The target is a GatB/YqeY domain-containing protein.

Target sequence: MDGGTRMKTRLRADLCAAMKRGGRREAALVRSLIAALDNAEAVPARPEQASLVRHDFGSRSADVERRRLSDQQVRDVLASEIEQRERAAAELDRLGEREQAALLRADALSATRYLAG

Starting binder sequence: SDDEEKRRMILMLLKMIDFLRDLLADINADDAADDDDKEERERLVKAINSAREMLRDVLRSPPNP

Here is the predicted structure of the unmutated complex.
Amino acid sequence: MDGGTRMKTRLRADLCAAMKRGGRREAALVRSLIAALDNAEAVPARPEQASLVRHDFGSRSADVERRRLSDQQVRDVLASEIEQRERAAAELDRLGEREQAALLRADALSATRYLAG
Amino acid sequence: SDDEEKRRMILMLLKMIDFLRDLLADINADDAADDDDKEERERLVKAINSAREMLRDVLRSPPNP
Repeated sequence: MDGGTRMKTRLRADLCAAMKRGGRREAALVRSLIAALDNAEAVPARPEQASLVRHDFGSRSADVERRRLSDQQVRDVLASEIEQRERAAAELDRLGEREQAALLRADALSATRYLAG
Repeated sequence: SDDEEKRRMILMLLKMIDFLRDLLADINADDAADDDDKEERERLVKAINSAREMLRDVLRSPPNP
């Protein structure tokens, strides 16, 4: 089991638990982290992979189109999500959006628990 | 240059990223994958990446004099 699948399994369990508690904000955060991992796993379309040799039969395998993530790559994705929120919070705070900045900082802090694994 | 415009842009980009991620989640929940769904997913992935890059650019401090 690759790092991306392992982390998403954990995140999906936490999403389910948050939804059962009615924790809308935690659920939204966890959903966004799952989406960030899904996004990192997506393989960009390449012209070579659209080879004309097979167009008459139209056969394509989707299972070769997903990038597997190492544990370090998963941490990098999550660290990027945390950094984005911290930087956005700092700038919104400077611009007078203190409530939104506080919410983003709380989300970033909550997300750091996933870096320990 | 306008602080108010920067504030609005940051808030808009954050909302846009959340919205696009919800659309991507909807497509991923549909197990009836076909070529149109794969292209739409790729377009959403690219749009999310672009929005995040725009957010990084907006959050960048002005060059120090």

All structures and outcomes described here come from computed models of the binder with its target, not from measurements.

Step 1 applies Ile10Phe, Val45His and Arg56Tyr to the starting binder, which serves as the current lead. Ile10 rests against target Glu91 and Leu92, Val45 against target Asn39 and Ala42, and Arg56 only grazes target Arg87. The modelled interface deteriorates sharply. The variant cannot be placed reliably, perhaps because rings crowd the sites of two branched aliphatic residues, although no single mutation can be blamed.

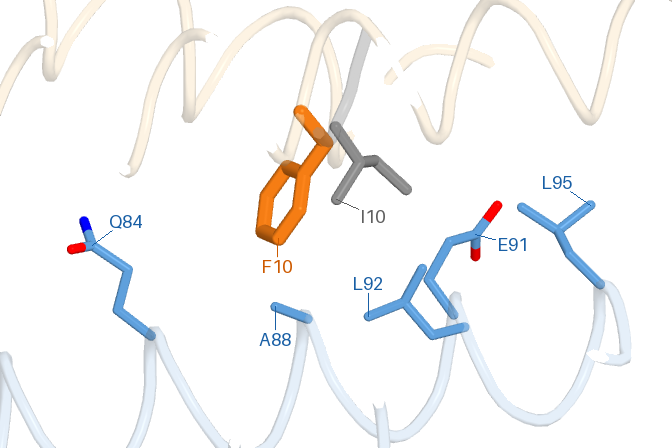
Binder mutation Ile10Phe beside target Ala88, Glu91 and Leu92, with the old side chain in gray, the new one in orange and target residues in blue. These views use one predicted model apiece and draw its polar contacts as dashes; the discussion ignores those that don't recur across predictions.

Step 2 introduces Arg7Gln and Leu14Val into the binder's first helix. Arg7 lies against target Leu95 and forms a salt bridge with Glu97, while Leu14 brushes target Gln84, Leu92 and Leu104. A large deterioration of the modelled interface follows. The binder docks differently, with Gln7 hydrogen-bonded to target Asp107 and Val14 against target Ala88 and Glu91, suggesting that the lost charge pair helps position the helix.

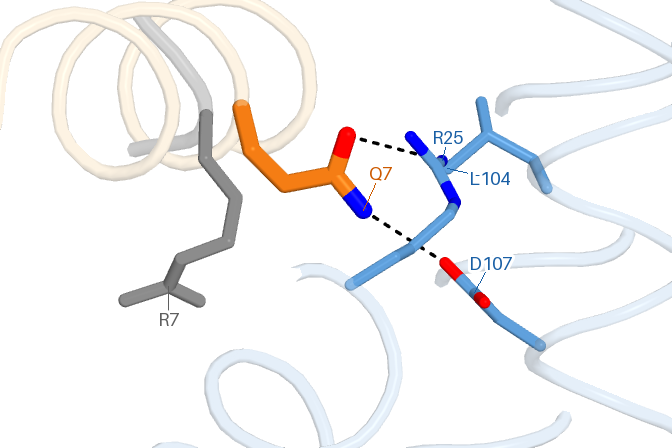
Arg7Gln with target Arg25, Leu104 and Asp107, the earlier binder superposed on the new pose.

Step 3 combines Asp3Glu, Arg7Gly and Glu42Gly. Binder Asp3 and Arg7 both touch target Leu95, Arg7 pairs with target Glu97, and Glu42 skims target Ala45. Here the modelled interface deteriorates severely. Glu3 keeps its contact, but the glycines contribute almost none, the binder shifts, and its Leu11 leaves target Glu97. Losing the salt bridge and placing flexible glycines in both helices may each contribute.

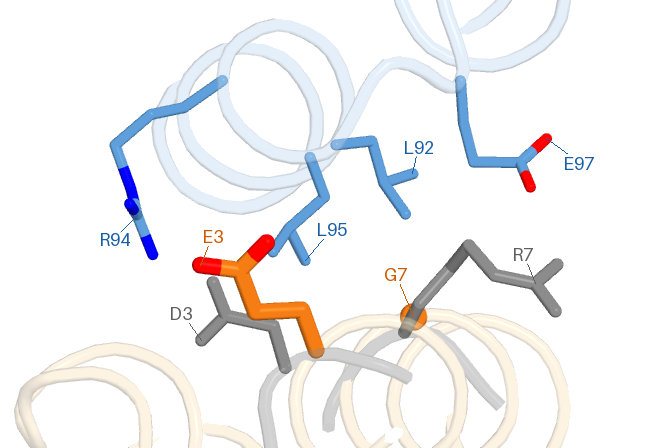
Arg7Gly and Asp3Glu near target Leu92, Arg94, Leu95 and Glu97.

In step 4, the binder receives Asp36Ala, Arg52Tyr and Pro65Gln. Of the original residues, only Arg52 engages the target, hydrogen-bonding to its Ser80 and Gln84 and forming a salt bridge with Glu81. The modelled interface deteriorates greatly. Tyr52 retains both hydrogen-bond partners and packs against target Gln84 but lacks the salt bridge. These contacts do not settle the cause, which could lie with the two mutations outside the interface.

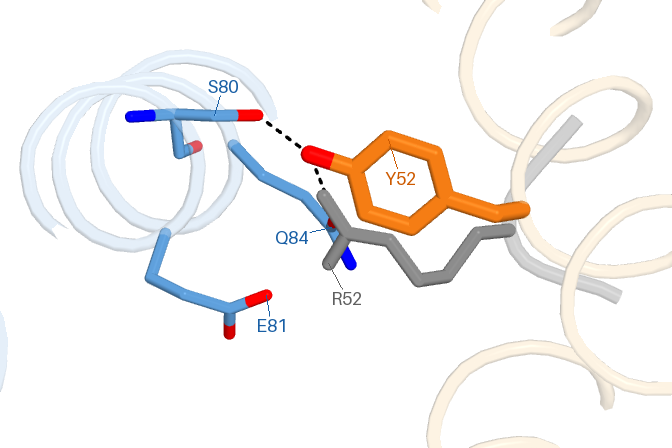
Arg52Tyr with target Ser80, Glu81 and Gln84.

Step 5 tests Asp3Trp, Leu24Thr and Asn49Ser. Binder Asp3 touches target Leu95, while target Asn39 has a faint contact with binder Leu24 and a hydrogen bond with binder Asn49. The result is a steep deterioration of the modelled interface, with no dependable binding mode. Serine may be too short to keep the hydrogen bond, or tryptophan too bulky for its site.

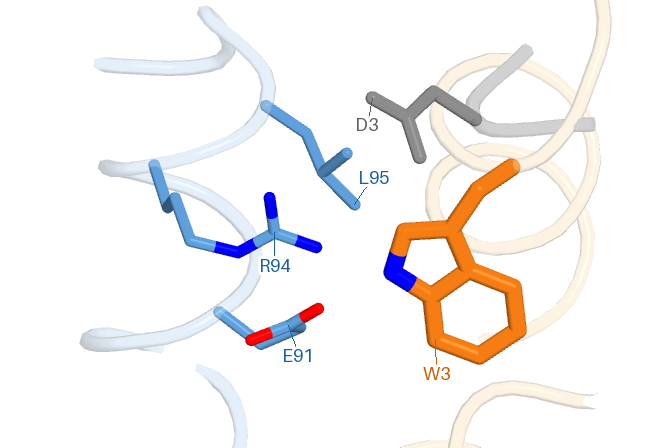
Asp3Trp near target Glu91, Arg94 and Leu95, the variant superposed on the earlier pose.

Step 6 places Arg56Tyr and Leu59Met in the binder's second helix, where Arg56 scarcely reaches target Arg87 and Leu59 covers target Arg87, Ala88 and Glu91. The modelled interface is essentially unchanged, and the starting binder remains the current lead. Tyr56 lies against target Gln84 and Arg87, and Met59 keeps leucine's partners, as befits a similarly nonpolar side chain. Binder Lys6 loses its packing with target Glu91, possibly offsetting any gain.

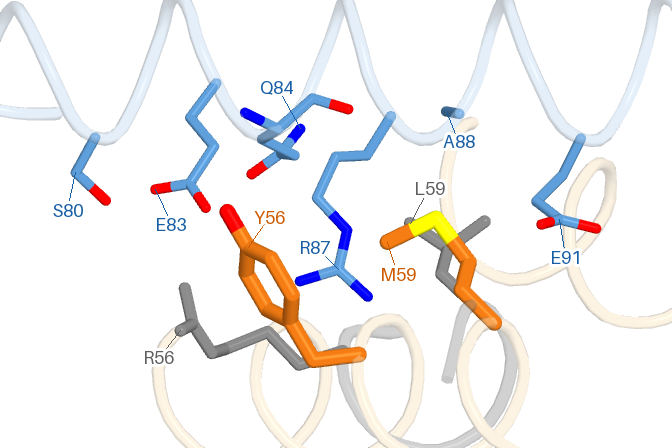
Leu59Met and Arg56Tyr with target Gln84, Arg87, Ala88 and Glu91.

Glu42Phe and Leu59Lys make up step 7. Binder Glu42 hardly touches target Ala45, whereas Leu59 sits on target Arg87, Ala88 and Glu91. With this pair, the modelled interface deteriorates sharply. Phe42 finds target Ala42 and Pro44, but Lys59 loses target Glu91 and brings a positive charge close to target Arg87. Repulsion at a site that accepts leucine and methionine is a plausible cause.

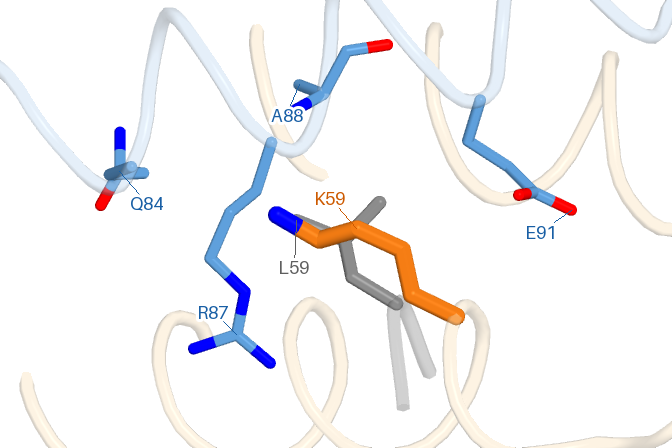
Leu59Lys beside target Gln84, Arg87, Ala88 and Glu91.

Step 8 pairs Ile10Tyr with Arg21Asp. Binder Ile10 contacts target Glu91 and Leu92; Arg21 touches target Ala35 and forms a salt bridge with Glu81, near target Arg85. The modelled interface deteriorates severely, and the binder's position becomes uncertain. Charge reversal could repel target Glu81, and the tyrosine ring may not fit at position 10.

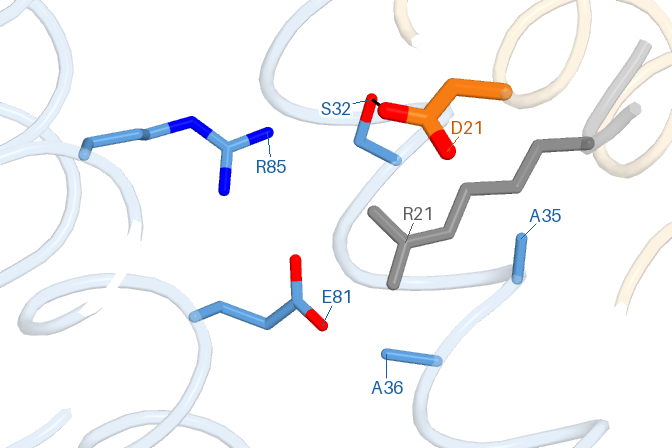
Arg21Asp with target Ser32, Ala35, Glu81 and Arg85.

Step 9 introduces Ile10Trp, Leu14Tyr and Leu59Met. Binder Ile10 and, more loosely, Leu14 face the area around target Leu92, while Leu59 lies over target Arg87, Ala88 and Glu91. There is a large deterioration in the modelled interface, and no trustworthy pose emerges. Since Met59 is tolerated in step 6, crowding by two aromatic rings one helical turn apart is the likelier explanation.

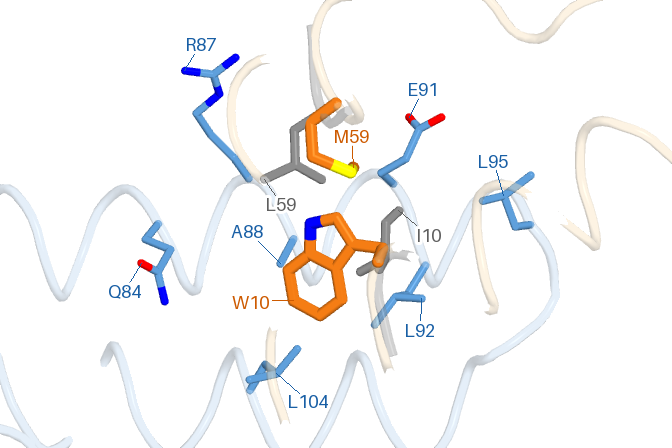
Leu59Met and Ile10Trp near target Arg87, Ala88, Glu91 and Leu92, the variant overlaid on the earlier pose.

In step 10, the mutations are Leu11Trp and Asp22Trp. Binder Leu11 nestles against target Leu92 and Glu97, and Asp22 just reaches target Arg31. The modelled interface deteriorates. Trp22 packs against target Arg31, but Trp11 trades leucine's partners for target Gln100, and binder Arg7 loses target Leu95. The larger residue at position 11 probably disturbs the local fit.

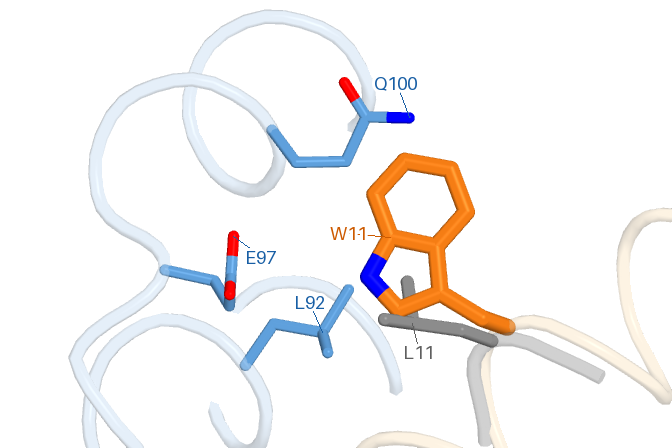
Leu11Trp with target Leu92, Glu97 and Gln100.

Step 11 combines Ala25Leu, Lys38Arg and Arg52Tyr. Binder Ala25 has no persistent contact, Lys38 grazes target Glu65, and Arg52 makes polar contacts with target Ser80, Glu81 and Gln84. The modelled interface improves, and this variant becomes the current lead. Leu25 reaches target Arg31, Ile34 and Ala35, while Arg38 has no stable partner. Tyr52 hydrogen-bonds to target Ser80 and Glu81 and packs against Glu81 and Gln84. Because Tyr52 also appears in the unfavorable step 4, the surface newly covered by residue 25 is an attractive explanation, but neither mutation is tested alone.

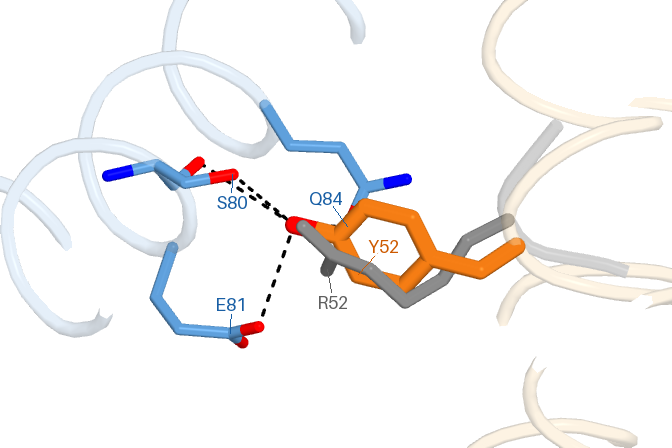
Arg52Tyr beside target Ser80, Glu81 and Gln84.

Step 12 adds Lys6Arg and Ile10Val to the new lead. Binder Lys6 touches target Leu95 and pairs with Glu91, close to target Arg94; Ile10 contacts target Glu91 and Leu92. The modelled interface holds roughly steady, and neither mutation is kept. Arg6 preserves the salt bridge with less packing, Val10 retains target Leu92, and binder Leu14 gains target Ala88. Conserving charge and aliphatic character appears sufficient here.

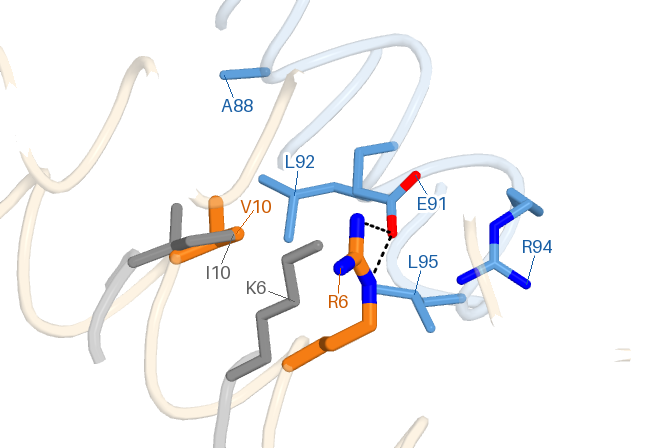
Lys6Arg and Ile10Val with target Glu91, Leu92, Arg94 and Leu95.

Step 13 tests Arg7Asn, Ile10Val and Asp35His. Binder Arg7 engages target Leu95 and Glu97, Ile10 meets target Glu91 and Leu92, and Asp35 has no lasting contact. The modelled interface deteriorates greatly. In a shifted pose, Asn7 touches target Arg25 and Val10 keeps target Leu92, while binder Lys6 and Leu11 lose target Leu95 and Glu97, respectively. As Val10 is tolerated in step 12 and His35 stays off the interface, suspicion falls on the lost charge at position 7.

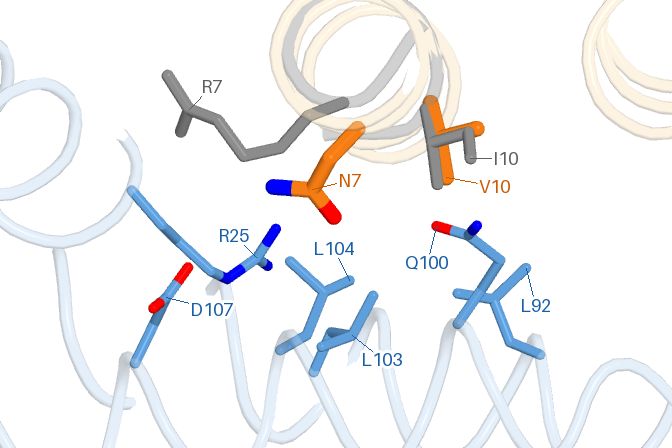
Arg7Asn and Ile10Val near target Arg25, Leu92 and Leu104, the earlier binder overlaid on the new pose.

Ile10Tyr, Leu14Glu and Ile48Thr form step 14. Binder Ile10 rests on target Glu91 and Leu92, Leu14 lightly touches target Leu92, Gln100 and Leu104, and Ile48 skims target Asn39. A severe deterioration of the modelled interface results, leaving the docking unresolved. Another ring at position 10 and a carboxylate facing target leucines could both be responsible.

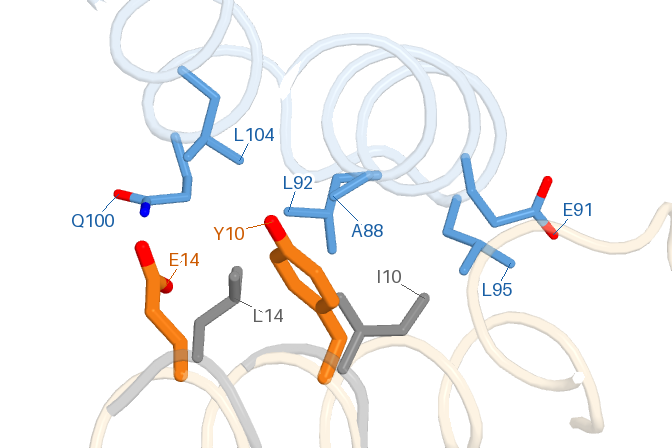
Ile10Tyr and Leu14Glu with target Glu91, Leu92, Gln100 and Leu104, the variant superposed on the earlier pose.

Step 15 introduces Leu25Gln and Ile48Ser. Binder Leu25 covers target Arg31, Ile34 and Ala35, while Ile48 is at the edge of target Asn39. Little changes in the quality of the modelled interface, so the current lead stands. Gln25 keeps only target Ala35, but binder Ser48, Arg21 and Tyr52 gain hydrogen bonds to target Asn39, Ser32 and Gln84, respectively, and Leu14 settles on target Leu104. These gains may compensate for the reduced packing.

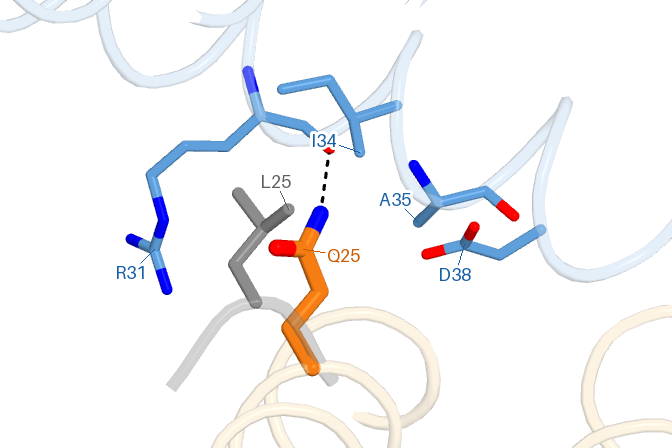
Leu25Gln beside target Arg31, Ile34, Ala35 and Asp38.

In step 16, the binder receives Leu11Lys and Leu14Ala. Leu11 lies against target Leu92 and Glu97, with Leu14 loosely adjoining target Leu92, Gln100 and Leu104. The modelled interface deteriorates sharply. Lys11 forms a salt bridge with target Glu97 but gives up leucine's packing, Ala14 falls out of contact, and binder Ile10 loses target Glu91. An added charge pair apparently cannot replace this nonpolar surface.

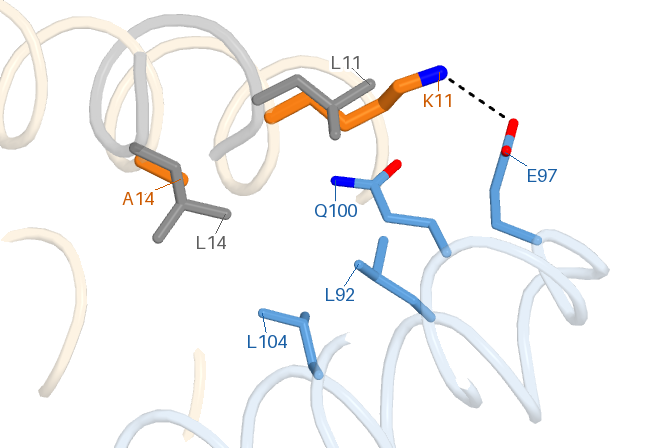
Leu11Lys and Leu14Ala with target Leu92, Glu97, Gln100 and Leu104.

Step 17 combines Lys6Ile, Asp35His and Val45Ile. Binder Lys6 pairs with target Glu91 and touches Leu95, Asp35 has no steady partner, and Val45 meets target Asn39 and Ala42. The modelled interface deteriorates steeply, and the binder has no well-defined placement. Removal of the salt bridge, which both lysine and arginine can form, is a likely factor, though extra bulk at position 45 may also matter.

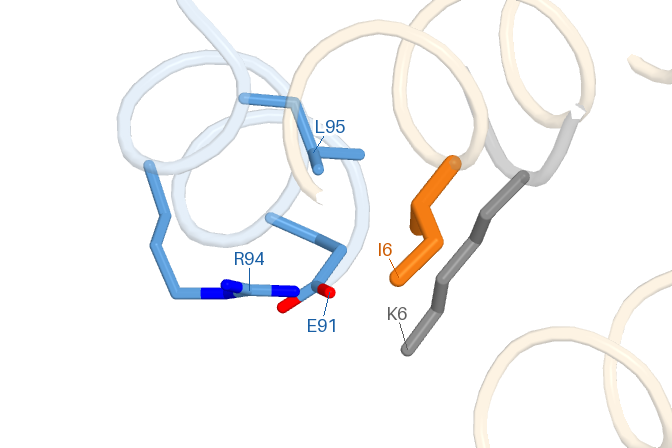
Lys6Ile near target Glu91, Arg94 and Leu95, the variant overlaid on the earlier pose.

Step 18 tests Arg7Lys, Leu25Glu and Tyr52His. Binder Arg7 contacts target Leu95 and Glu97; Leu25, target Arg31, Ile34 and Ala35; and Tyr52, target Ser80, Glu81 and Gln84. The modelled interface stays about level, and the current lead is retained. Lys7 reproduces arginine's contacts, supporting a role for positive charge. Glu25 still packs against target Ile34 and Ala35 despite nearby Asp38, His52 hydrogen-bonds to target Gln84, and binder Arg21 gains a hydrogen bond to target Ser32. Reach may matter more than hydrophobicity at position 25.

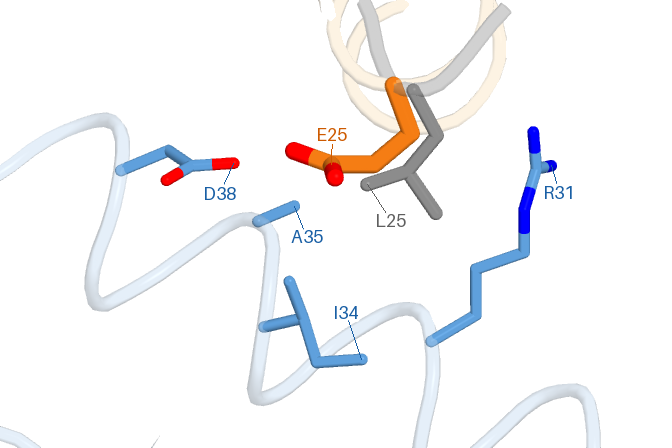
Leu25Glu with target Arg31, Ile34, Ala35 and Asp38.

Step 19 pairs Arg21Lys with Ala33Asp. Binder Arg21 rests on target Ala35 and Ala36 and forms a salt bridge with Glu81 near Arg85; Ala33, in a binder loop, has no regular contact. The modelled interface improves, and both mutations enter the current lead. Lys21 keeps the salt bridge and target Ala35, and both packs against and hydrogen-bonds to target Ser32. Binder Leu24 and Ile48 settle onto target Asp38 and Asn39, while Tyr52 loses target Ser80 and its packing with Glu81. The smaller lysine may allow closer seating, although an indirect effect of Asp33, still off the interface, cannot be excluded.

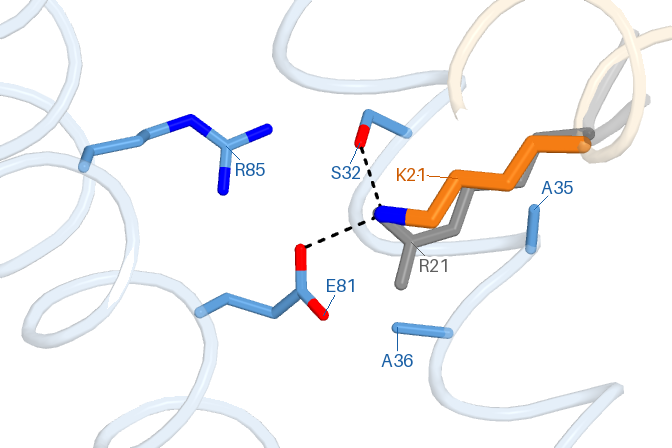
Arg21Lys beside target Ser32, Ala35, Ala36, Glu81 and Arg85.

The best design is that of step 19, which carries Arg21Lys, Ala25Leu, Ala33Asp, Lys38Arg and Arg52Tyr. Its modelled interface is confidently predicted and greatly improved over the start.

Final binder sequence: SDDEEKRRMILMLLKMIDFLKDLLLDINADDADDDDDREERERLVKAINSAYEMLRDVLRSPPNP

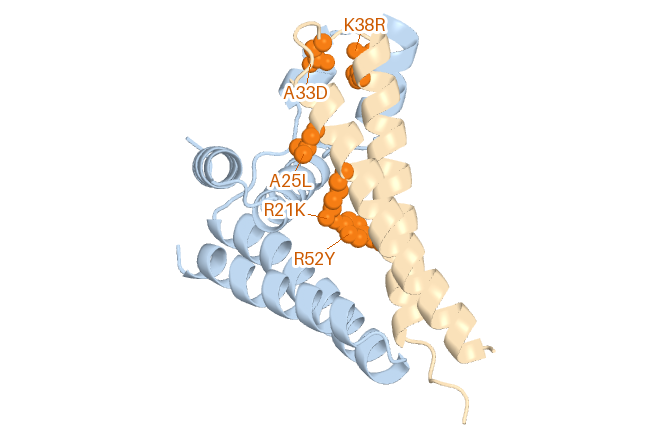
The final complex, with the target in pale blue, the binder in pale orange and side chains that differ from the start as orange spheres.

For this target, the predictions favor a first helix with aliphatic residues at positions 10 and 11 against target Leu92, supported by leucine at 14. Lysine or arginine at binder positions 6, 7 and 21 pairs with target Glu91, Glu97 and Glu81, respectively, with lysine at 21 in the best design. Position 25 appears to want a side chain long enough to reach target Ala35, and accepts leucine, glutamine or glutamate. On the second helix, the favored arrangement has Val45, Ile48 and hydrogen-bonding Asn49 around target Asn39, a hydrogen-bonding residue such as tyrosine at 52 near target Glu81 and Gln84, Leu55 against target Gln84, and leucine or methionine at 59 over target Ala88.

The predictions disfavor aromatic rings at binder position 10, tryptophan or lysine at 11, loss of positive charge at 6, 7 or 21, and lysine at 59 beside target Arg87. Each of these preferences is inferred from mutations made in combination.